# Editing a minibinder against high-potential iron-sulfur protein

The target was the high-potential iron-sulfur protein of Halochromatium salexigens.

Target sequence: QDLPHVDPATDPTAQALKYSEDAANADRAAAARPGKPPEEQFCHNCQFVLADSGEWRPCSLFPGKAVHETGWCASWTLKAG

Starting binder: SAEMWMRNQLGMSETLMNMIPAEDLGELRERFAELKRLFEERDAREFKKKYIKFIKELTEQVARANAAGRLVQ

In silico complex, binder last:
Amino acid sequence: QDLPHVDPATDPTAQALKYSEDAANADRAAAARPGKPPEEQFCHNCQFVLADSGEWRPCSLFPGKAVHETGWCASWTLKAG
Amino acid sequence: SAEMWMRNQLGMSETLMNMIPAEDLGELRERFAELKRLFEERDAREFKKKYIKFIKELTEQVARANAAGRLVQ
């Protein structure tokens, strides 16, 4: 399942959601919320990511595309347990 | 804080909605207004529940508009 990767430089949704392939490079300061500090927020533990494994994961906020497992965006939401 | 999180999601949602032609928004306008009301009521639990469904549908509409060459500047 080799979906095209979200391109942070050209995807309008990625720009609006401040998506980064590497969460360490993301501005996560405003994302503080109960449950996880910003430095522990990644696509791999996000509600919207659709697979439990793989370096590049489908994400429901980017239909037909994949995000990097250690990426992040400003819509990050803790996956329900 | 939950209040800060909700405020940020509303701002990003409005940015995304502004990228879609007004005639394509449909029910998203009223669902966004509902999210604003839940924020004003500080109902973070219901806000999160409604937001999860809302943002999936909103980003689908942005993707459709983008693929069709119809994004608003």
């Amino acid at each position: 399942q080799d979906l095209p990767h979200v391109d942070p430089a050209t995807d309008p949704t990625a720009q609006a959601l401040k998506y980064s392939e590497d969460a360490a490079n993301a501005d996560r300061a405003a994302a503080a919320r109960p449950g996880k500090p910003p430095e522990e927020q990644f696509c791999h533990n996000c509600q919207f990511v659709l697979a439990d494994s793989g370096e590049w994961r489908p994400c429901s906020l980017f239909p037909g595309k994949a995000v990097h497992e250690t990426g992040w965006c400003a819509s990050w939401t803790l996956k329900a347990g | 804080s939950a209040e800060m999180w909700m405020r940020n999601q509303l701002g990003m949602s409005e940015t995304l909605m502004n990228m879609i032609p007004a005639e394509d928004l449909g029910e998203l306008r009223e669902r966004f207004a509902e999210l604003k009301r839940l924020f004003e009521e500080r109902d973070a639990r219901e806000f999160k529940k409604k937001y999860i469904k809302f943002i999936k549908e909103l980003t689908e509409q942005v993707a459709r508009a983008n693929a069709a060459g119809r994004l608003v500047q």

Every structure and every effect on binding described here was computed, not measured.

## 1. M4Y and L16Y

Both edits put tyrosine into binder helix 1. Met4 had no lasting target contact, while Leu16 lay against the target's helical Thr13 and Ala16. The variant was predicted to bind less tightly than the starting design.

The binder docked differently, with Tyr16 against target Phe48 and Ser60 and hydrogen-bonded to the latter. Tyr4 found no steady partner. The ring may have been too large for leucine's place, though the edits were not separated.

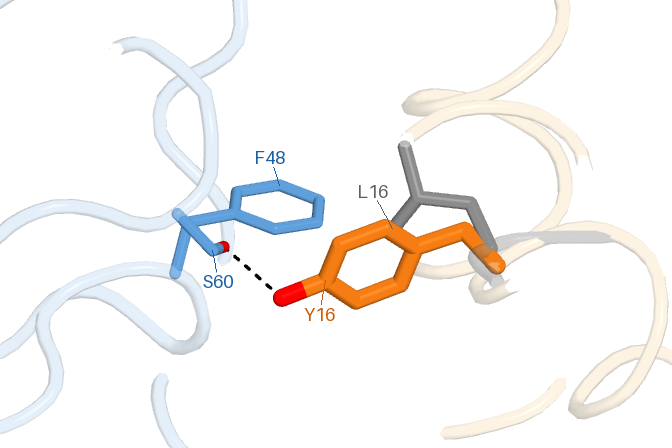
L16Y near target Phe48 and Ser60, with the old binder overlaid on the new pose (old side chain gray, new orange, target residues blue). Each close-up shows one of several predicted models, with close polar atoms joined by dashes; some don't hold up in repeat predictions, and the text doesn't count them.

## 2. Y51S, I52D and N66M

In binder helix 3, Tyr51 hydrogen-bonded to target Ser75, Ile52 rested on target Gln47 and Phe48, and Asn66 grazed target Pro12. Put simply, these edits loosened the binder's predicted grip relative to the start.

No reliable docking emerged. Removing an aromatic ring and putting a charge beside the target's Phe48 plausibly spoiled a hydrophobic patch.

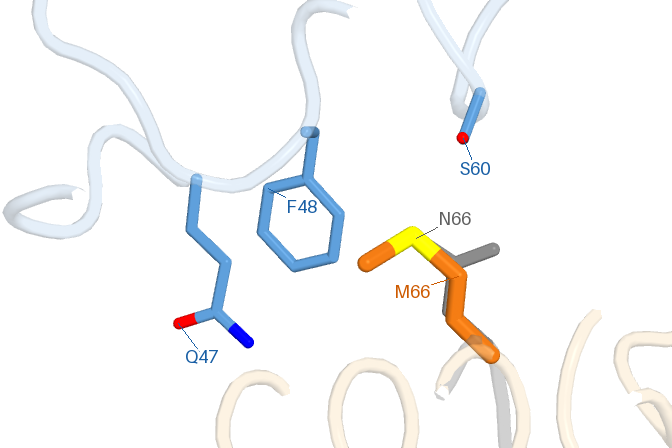
N66M with target Gln47, Phe48 and Ser60, the old binder overlaid on the new pose.

## 3. K56Q and T59L

Also in helix 3, Lys56 lay across target Phe48 and Ser60, and Thr59 met target Thr13 and Leu61. With both edits, computed binding dropped far below that of the start.

The binder could not be placed with confidence, so no contacts explained the loss. Leucine may have needed more room than threonine.

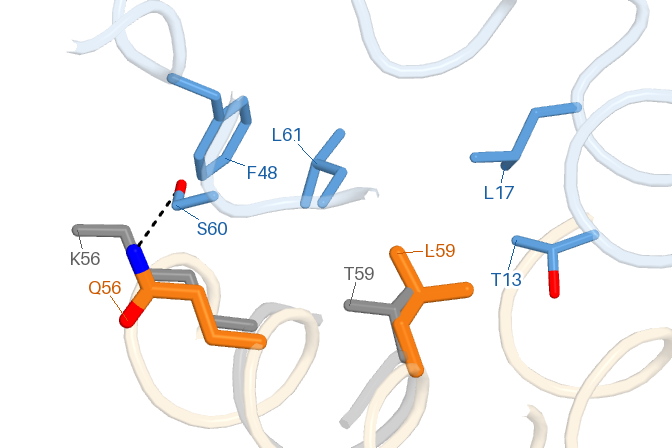
T59L and K56Q with target Thr13, Leu17, Phe48, Ser60 and Leu61.

## 4. M12I, K49R and N66E

Met12 in helix 1 sat against target Leu17 and Ala74. In helix 3, Lys49 had no consistent partner and Asn66 skimmed target Pro12. This variant was expected to bind far more tightly than the start, and it became the current lead, carrying all three edits forward.

Ile12 only brushed target Ala16, Leu17 and Ala74, Arg49 stayed unengaged, and Glu66 still skimmed target Pro12. These contacts did not explain so large a gain. The shorter, stiffer isoleucine may have seated helix 1 better, but no single edit could be credited.

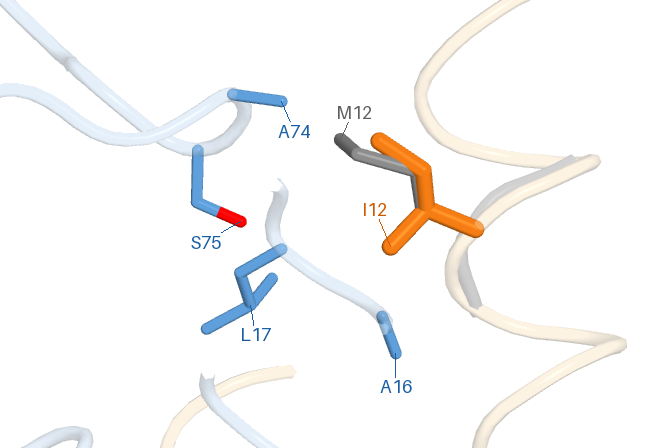
M12I with target Ala16, Leu17, Ala74 and Ser75.

## 5. K56I

In the current lead, Lys56 leaned on target Phe48. With isoleucine there, the modelled binder stuck about as well as before, and the edit was not kept.

Ile56 covered target Phe48 and Ser60, suggesting that lysine's hydrocarbon stem mattered more than its charge. Binder helix 1 gained packing on target Ala32 and Ala74, but lost its Thr13 contact and its hydrogen bond to Ala74.

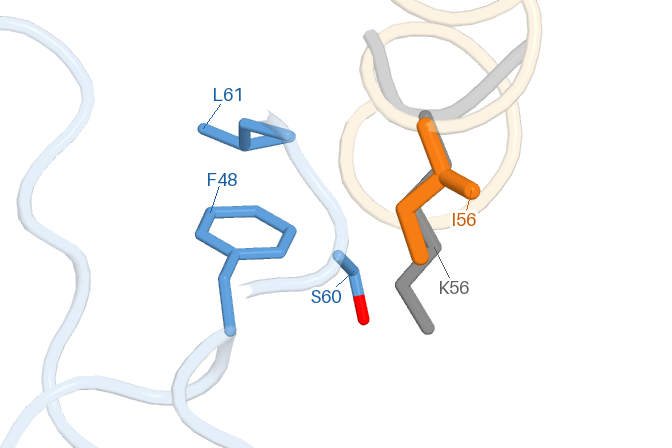
K56I with target Phe48, Ser60 and Leu61.

## 6. G11A

This edit added a methyl group to Gly11, a helix 1 residue with no stable target contact. Predicted binding fell below the current lead's.

Ala11 made no stable contact either. Binder Asn8 lost its hydrogen bond to the target's Ala30 backbone, although Met4 and Ile12 gained packing. Alanine usually stabilizes helices, so the cost perhaps came from a small shift in how this one sat.

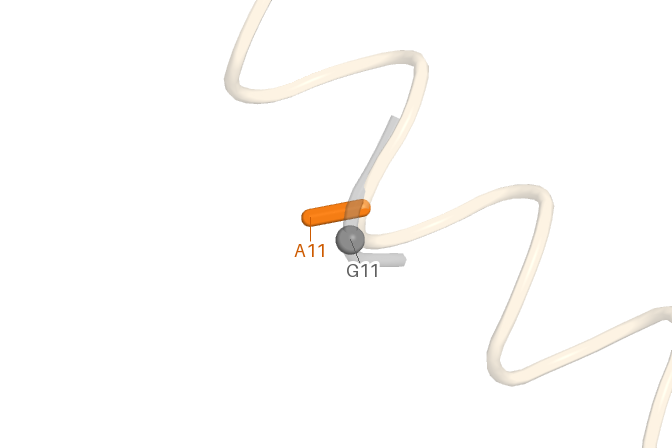
G11A, with no target residue near enough to draw.

## 7. V62L

Val62, in binder helix 3, only just reached target Thr13. The V62L variant was predicted to bind less tightly than the current lead.

Leucine touched that residue no better, and binder Leu16 lost its own contact with it. The longer side chain apparently disturbed nearby packing and offered nothing in return.

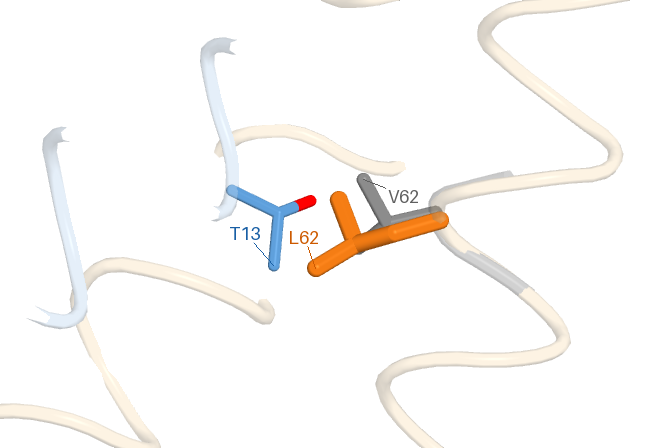
V62L with target Thr13.

## 8. A63V and E66K

Late in helix 3, Ala63 sat on target Pro63 and Glu66 lightly touched target Pro12. Together, the edits made the modelled binder stick far less tightly than the current lead.

Val63 kept the proline contact, but Lys66 came close to target Lys65. Repulsion between the lysines was a likely cost, and valine's bulk a possible second one. New contacts at the binder's N-terminal end did not compensate.

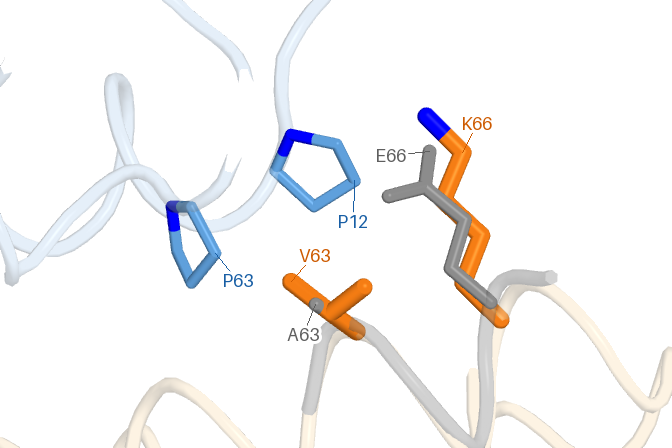
A63V and E66K with target Pro12 and Pro63.

## 9. W5S, I52V and V62H

Trp5 in helix 1 lay against target Arg33. In helix 3, Ile52 contacted target Gln47, Phe48 and Thr77, while Val62 grazed target Thr13. Computed binding dropped steeply from the current lead's.

The prediction gave no trustworthy arrangement of the complex. Shrinking two packing residues at once probably removed too much buried surface, though the histidine could also have contributed.

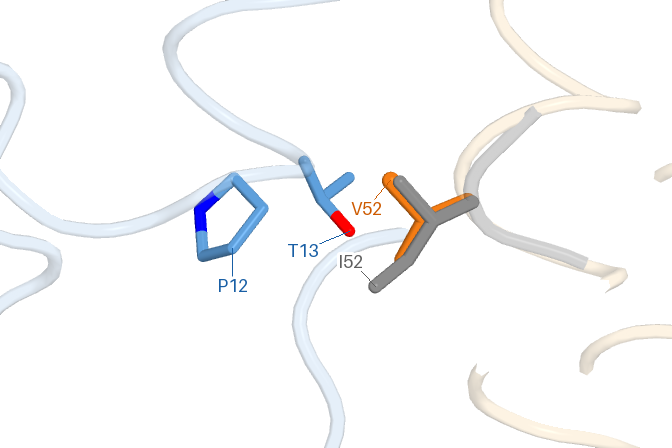
I52V with target Pro12 and Thr13, the old binder overlaid on the new pose.

## 10. V62F and E66F

Binder Val62 and Glu66 made only glancing contact with target Thr13 and Pro12, respectively. The double phenylalanine variant was expected to bind far less tightly than the current lead.

Phe62 covered target Pro12, Thr13 and Ala16, and Phe66 also met Pro12. Meanwhile binder Leu16, Met19 and Thr59 lost their packing on target Thr13, Pro12 and Leu61, respectively. The rings seemed to compete for a surface the binder already used.

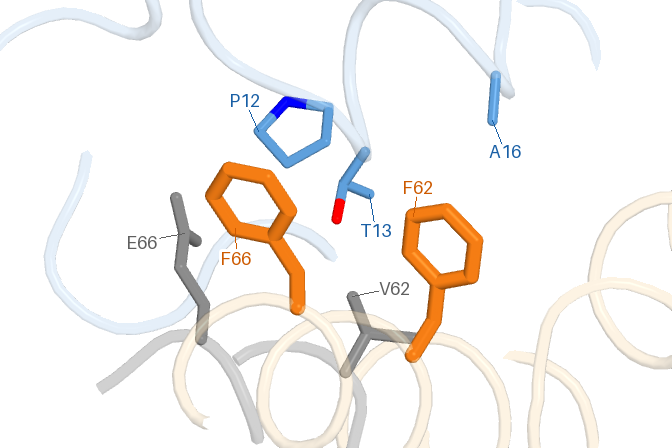
V62F and E66F with target Pro12, Thr13 and Ala16.

## 11. A63M

Here the binder's Ala63, resting on target Pro63, was changed alone. In short, methionine weakened the predicted hold relative to the current lead.

Met63 reached only the same proline. Far away, binder Asn8 lost its hydrogen bond while Ser1, Met4 and Ile12 gained contacts, hinting that bulk at position 63 tilted the binder.

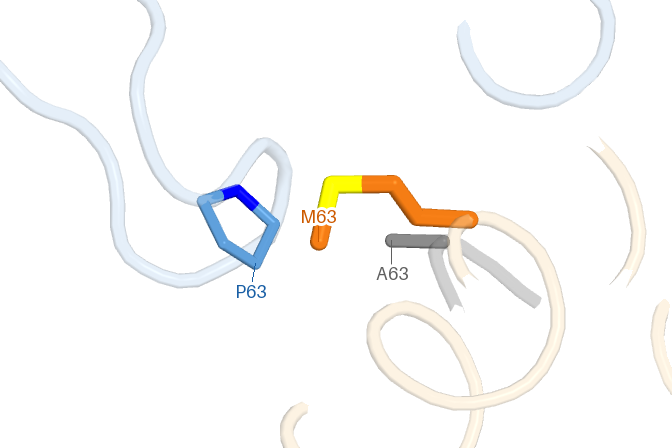
A63M with target Pro63.

## 12. N8E and A63S

Asn8 in helix 1 hydrogen-bonded to the target's Ala30 backbone, and binder Ala63 touched target Pro63. Given these edits, predicted binding rose, and the variant became the current lead.

Glu8 formed a salt bridge with target Arg33, while Ser63 stayed on the proline. Pairing an acid with that loop arginine was a plausible source of the gain, although the serine's share could not be separated out.

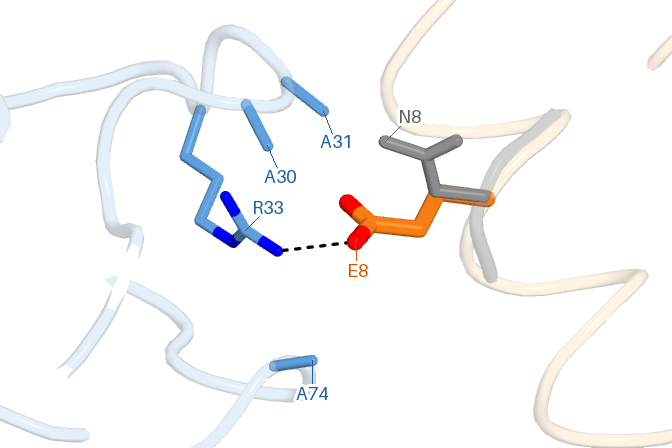
N8E with target Ala30, Ala31, Arg33 and Ala74.

## 13. S1V

Ser1, at the binder's N-terminal tip, brushed target Ala32. The S1V variant was predicted to bind less tightly than the current lead.

Val1 settled against target Ala32 and Arg33, so the contacts did not account for the loss. Extra packing at a presumably mobile chain end may be worth little.

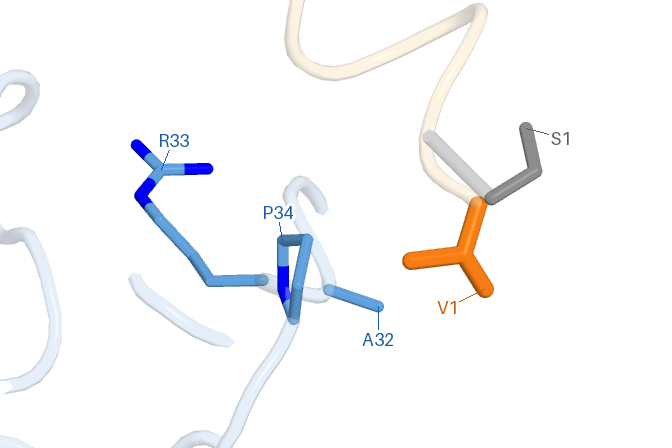
S1V with target Ala32, Arg33 and Pro34.

## 14. M19F and K56D

Met19 in helix 1 rested on target Pro12, and Lys56 in helix 3 on target Phe48 and Ser60. The pair made the modelled binder stick less tightly than the current lead.

Phe19 kept the proline contact, and Asp56 touched target Phe48 while hydrogen-bonding to Ser60. Since isoleucine had been tolerated there, a short, charged side chain probably suited the aromatic neighbor poorly. Phe19 may have shared the blame.

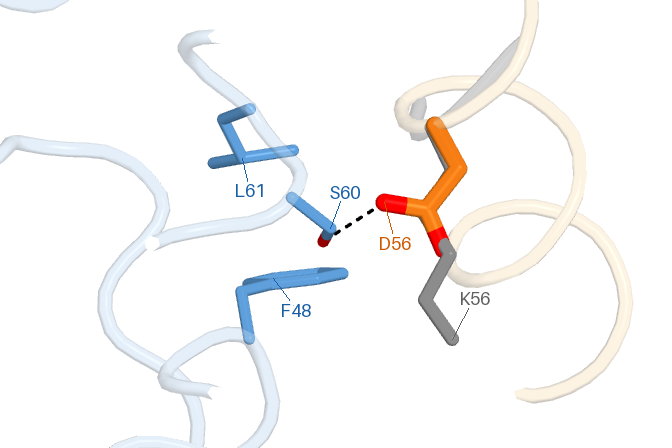
K56D with target Phe48, Ser60 and Leu61.

## 15. Y51W

Tyr51 in helix 3 made a hydrogen bond to target Ser75. With tryptophan, computed binding rose slightly, and this variant became the current lead.

Trp51 lay against target Phe48 and Ser75, and binder Gln9 took over hydrogen bonding to that serine. The broader ring likely buried more surface. Binder Thr59 lost a hydrogen bond to the target's Leu61 backbone and Glu66 lost packing on target Pro12, perhaps limiting the gain.

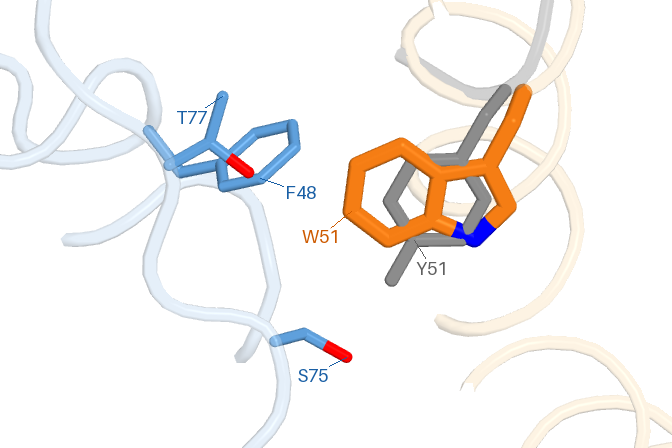
Y51W with target Phe48, Ser75 and Thr77.

## 16. I52M and T59Y

In the current lead's helix 3, Ile52 met target Phe48 and Thr59 met target Leu61. This variant was expected to bind far less tightly.

Tyr59 reached target Thr13, Leu17 and Leu61, but Met52 only skimmed target Gln47 and Phe48. Binder Trp5 and Leu16 came off target Arg33 and Thr13, despite gains that included a salt bridge from Glu66 to target Lys65. As with T59L, a larger residue may have wedged the surfaces apart, though neither edit was tried alone.

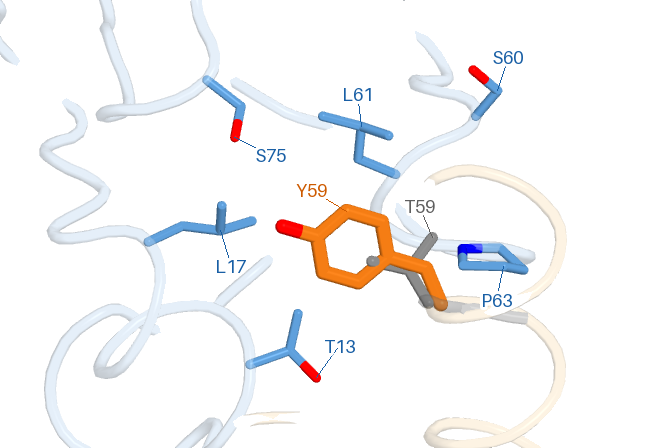
T59Y with target Thr13, Leu17, Ser60, Leu61, Pro63 and Ser75.

## 17. S1D and Q9H

Binder Ser1 grazed target Ala32, while Gln9 in helix 1 hydrogen-bonded to the target's Ala74 backbone and to Ser75. Predicted binding dropped far below the current lead's.

Asp1 remained marginal. His9 kept the backbone bond and still touched target Ser75, but no longer hydrogen-bonded to it, and binder Ile12 and Lys56 lost some packing. A rigid ring probably could not serve both partners as glutamine did, though Asp1 may also have hurt.

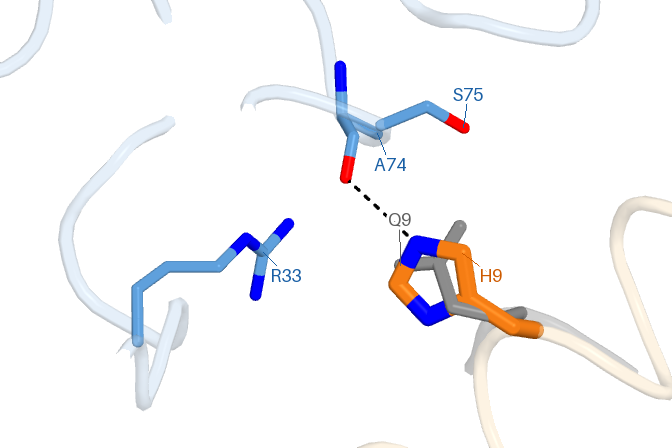
Q9H with target Arg33, Ala74 and Ser75.

## The best design and what the target wants

Variant 15 ranked best, with predicted binding far stronger than the start's and a confidently modelled interface. It carried N8E, M12I, K49R, Y51W, A63S and N66E.

Final binder: SAEMWMREQLGISETLMNMIPAEDLGELRERFAELKRLFEERDAREFKRKWIKFIKELTEQVSRAEAAGRLVQ

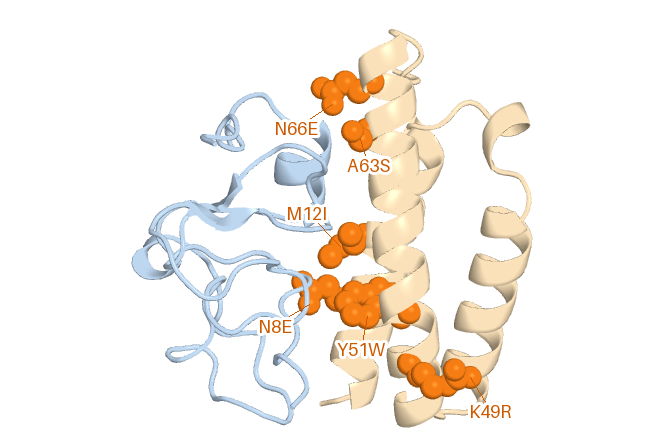
The final complex, with the target pale blue, the binder pale orange and side chains that differ from the start as orange spheres.

On binder helix 3, the predictions favored nonpolar surface around target Phe48 and Leu61, supplied by Trp51, Ile52, Ile55 and either lysine or isoleucine at 56. Positions 59, 62 and 63 fared best when small.

On helix 1, they favored Trp5 against target Arg33, Gln9 bonding to target Ala74 and Ser75, and hydrophobic Ile12, Leu16 and Met19 over target Ala74 and the helix bearing Pro12, Thr13 and Ala16. Glutamates at binder positions 8 and 66 accompanied gains, though neither was tested alone or held a firm contact in the final model.

The predictions argued against aromatic bulk at 16, 59 and 62, aspartate beside target Phe48, and positive charge near target Lys65, mostly on the evidence of combined edits. Added contacts often failed to help when they displaced existing ones.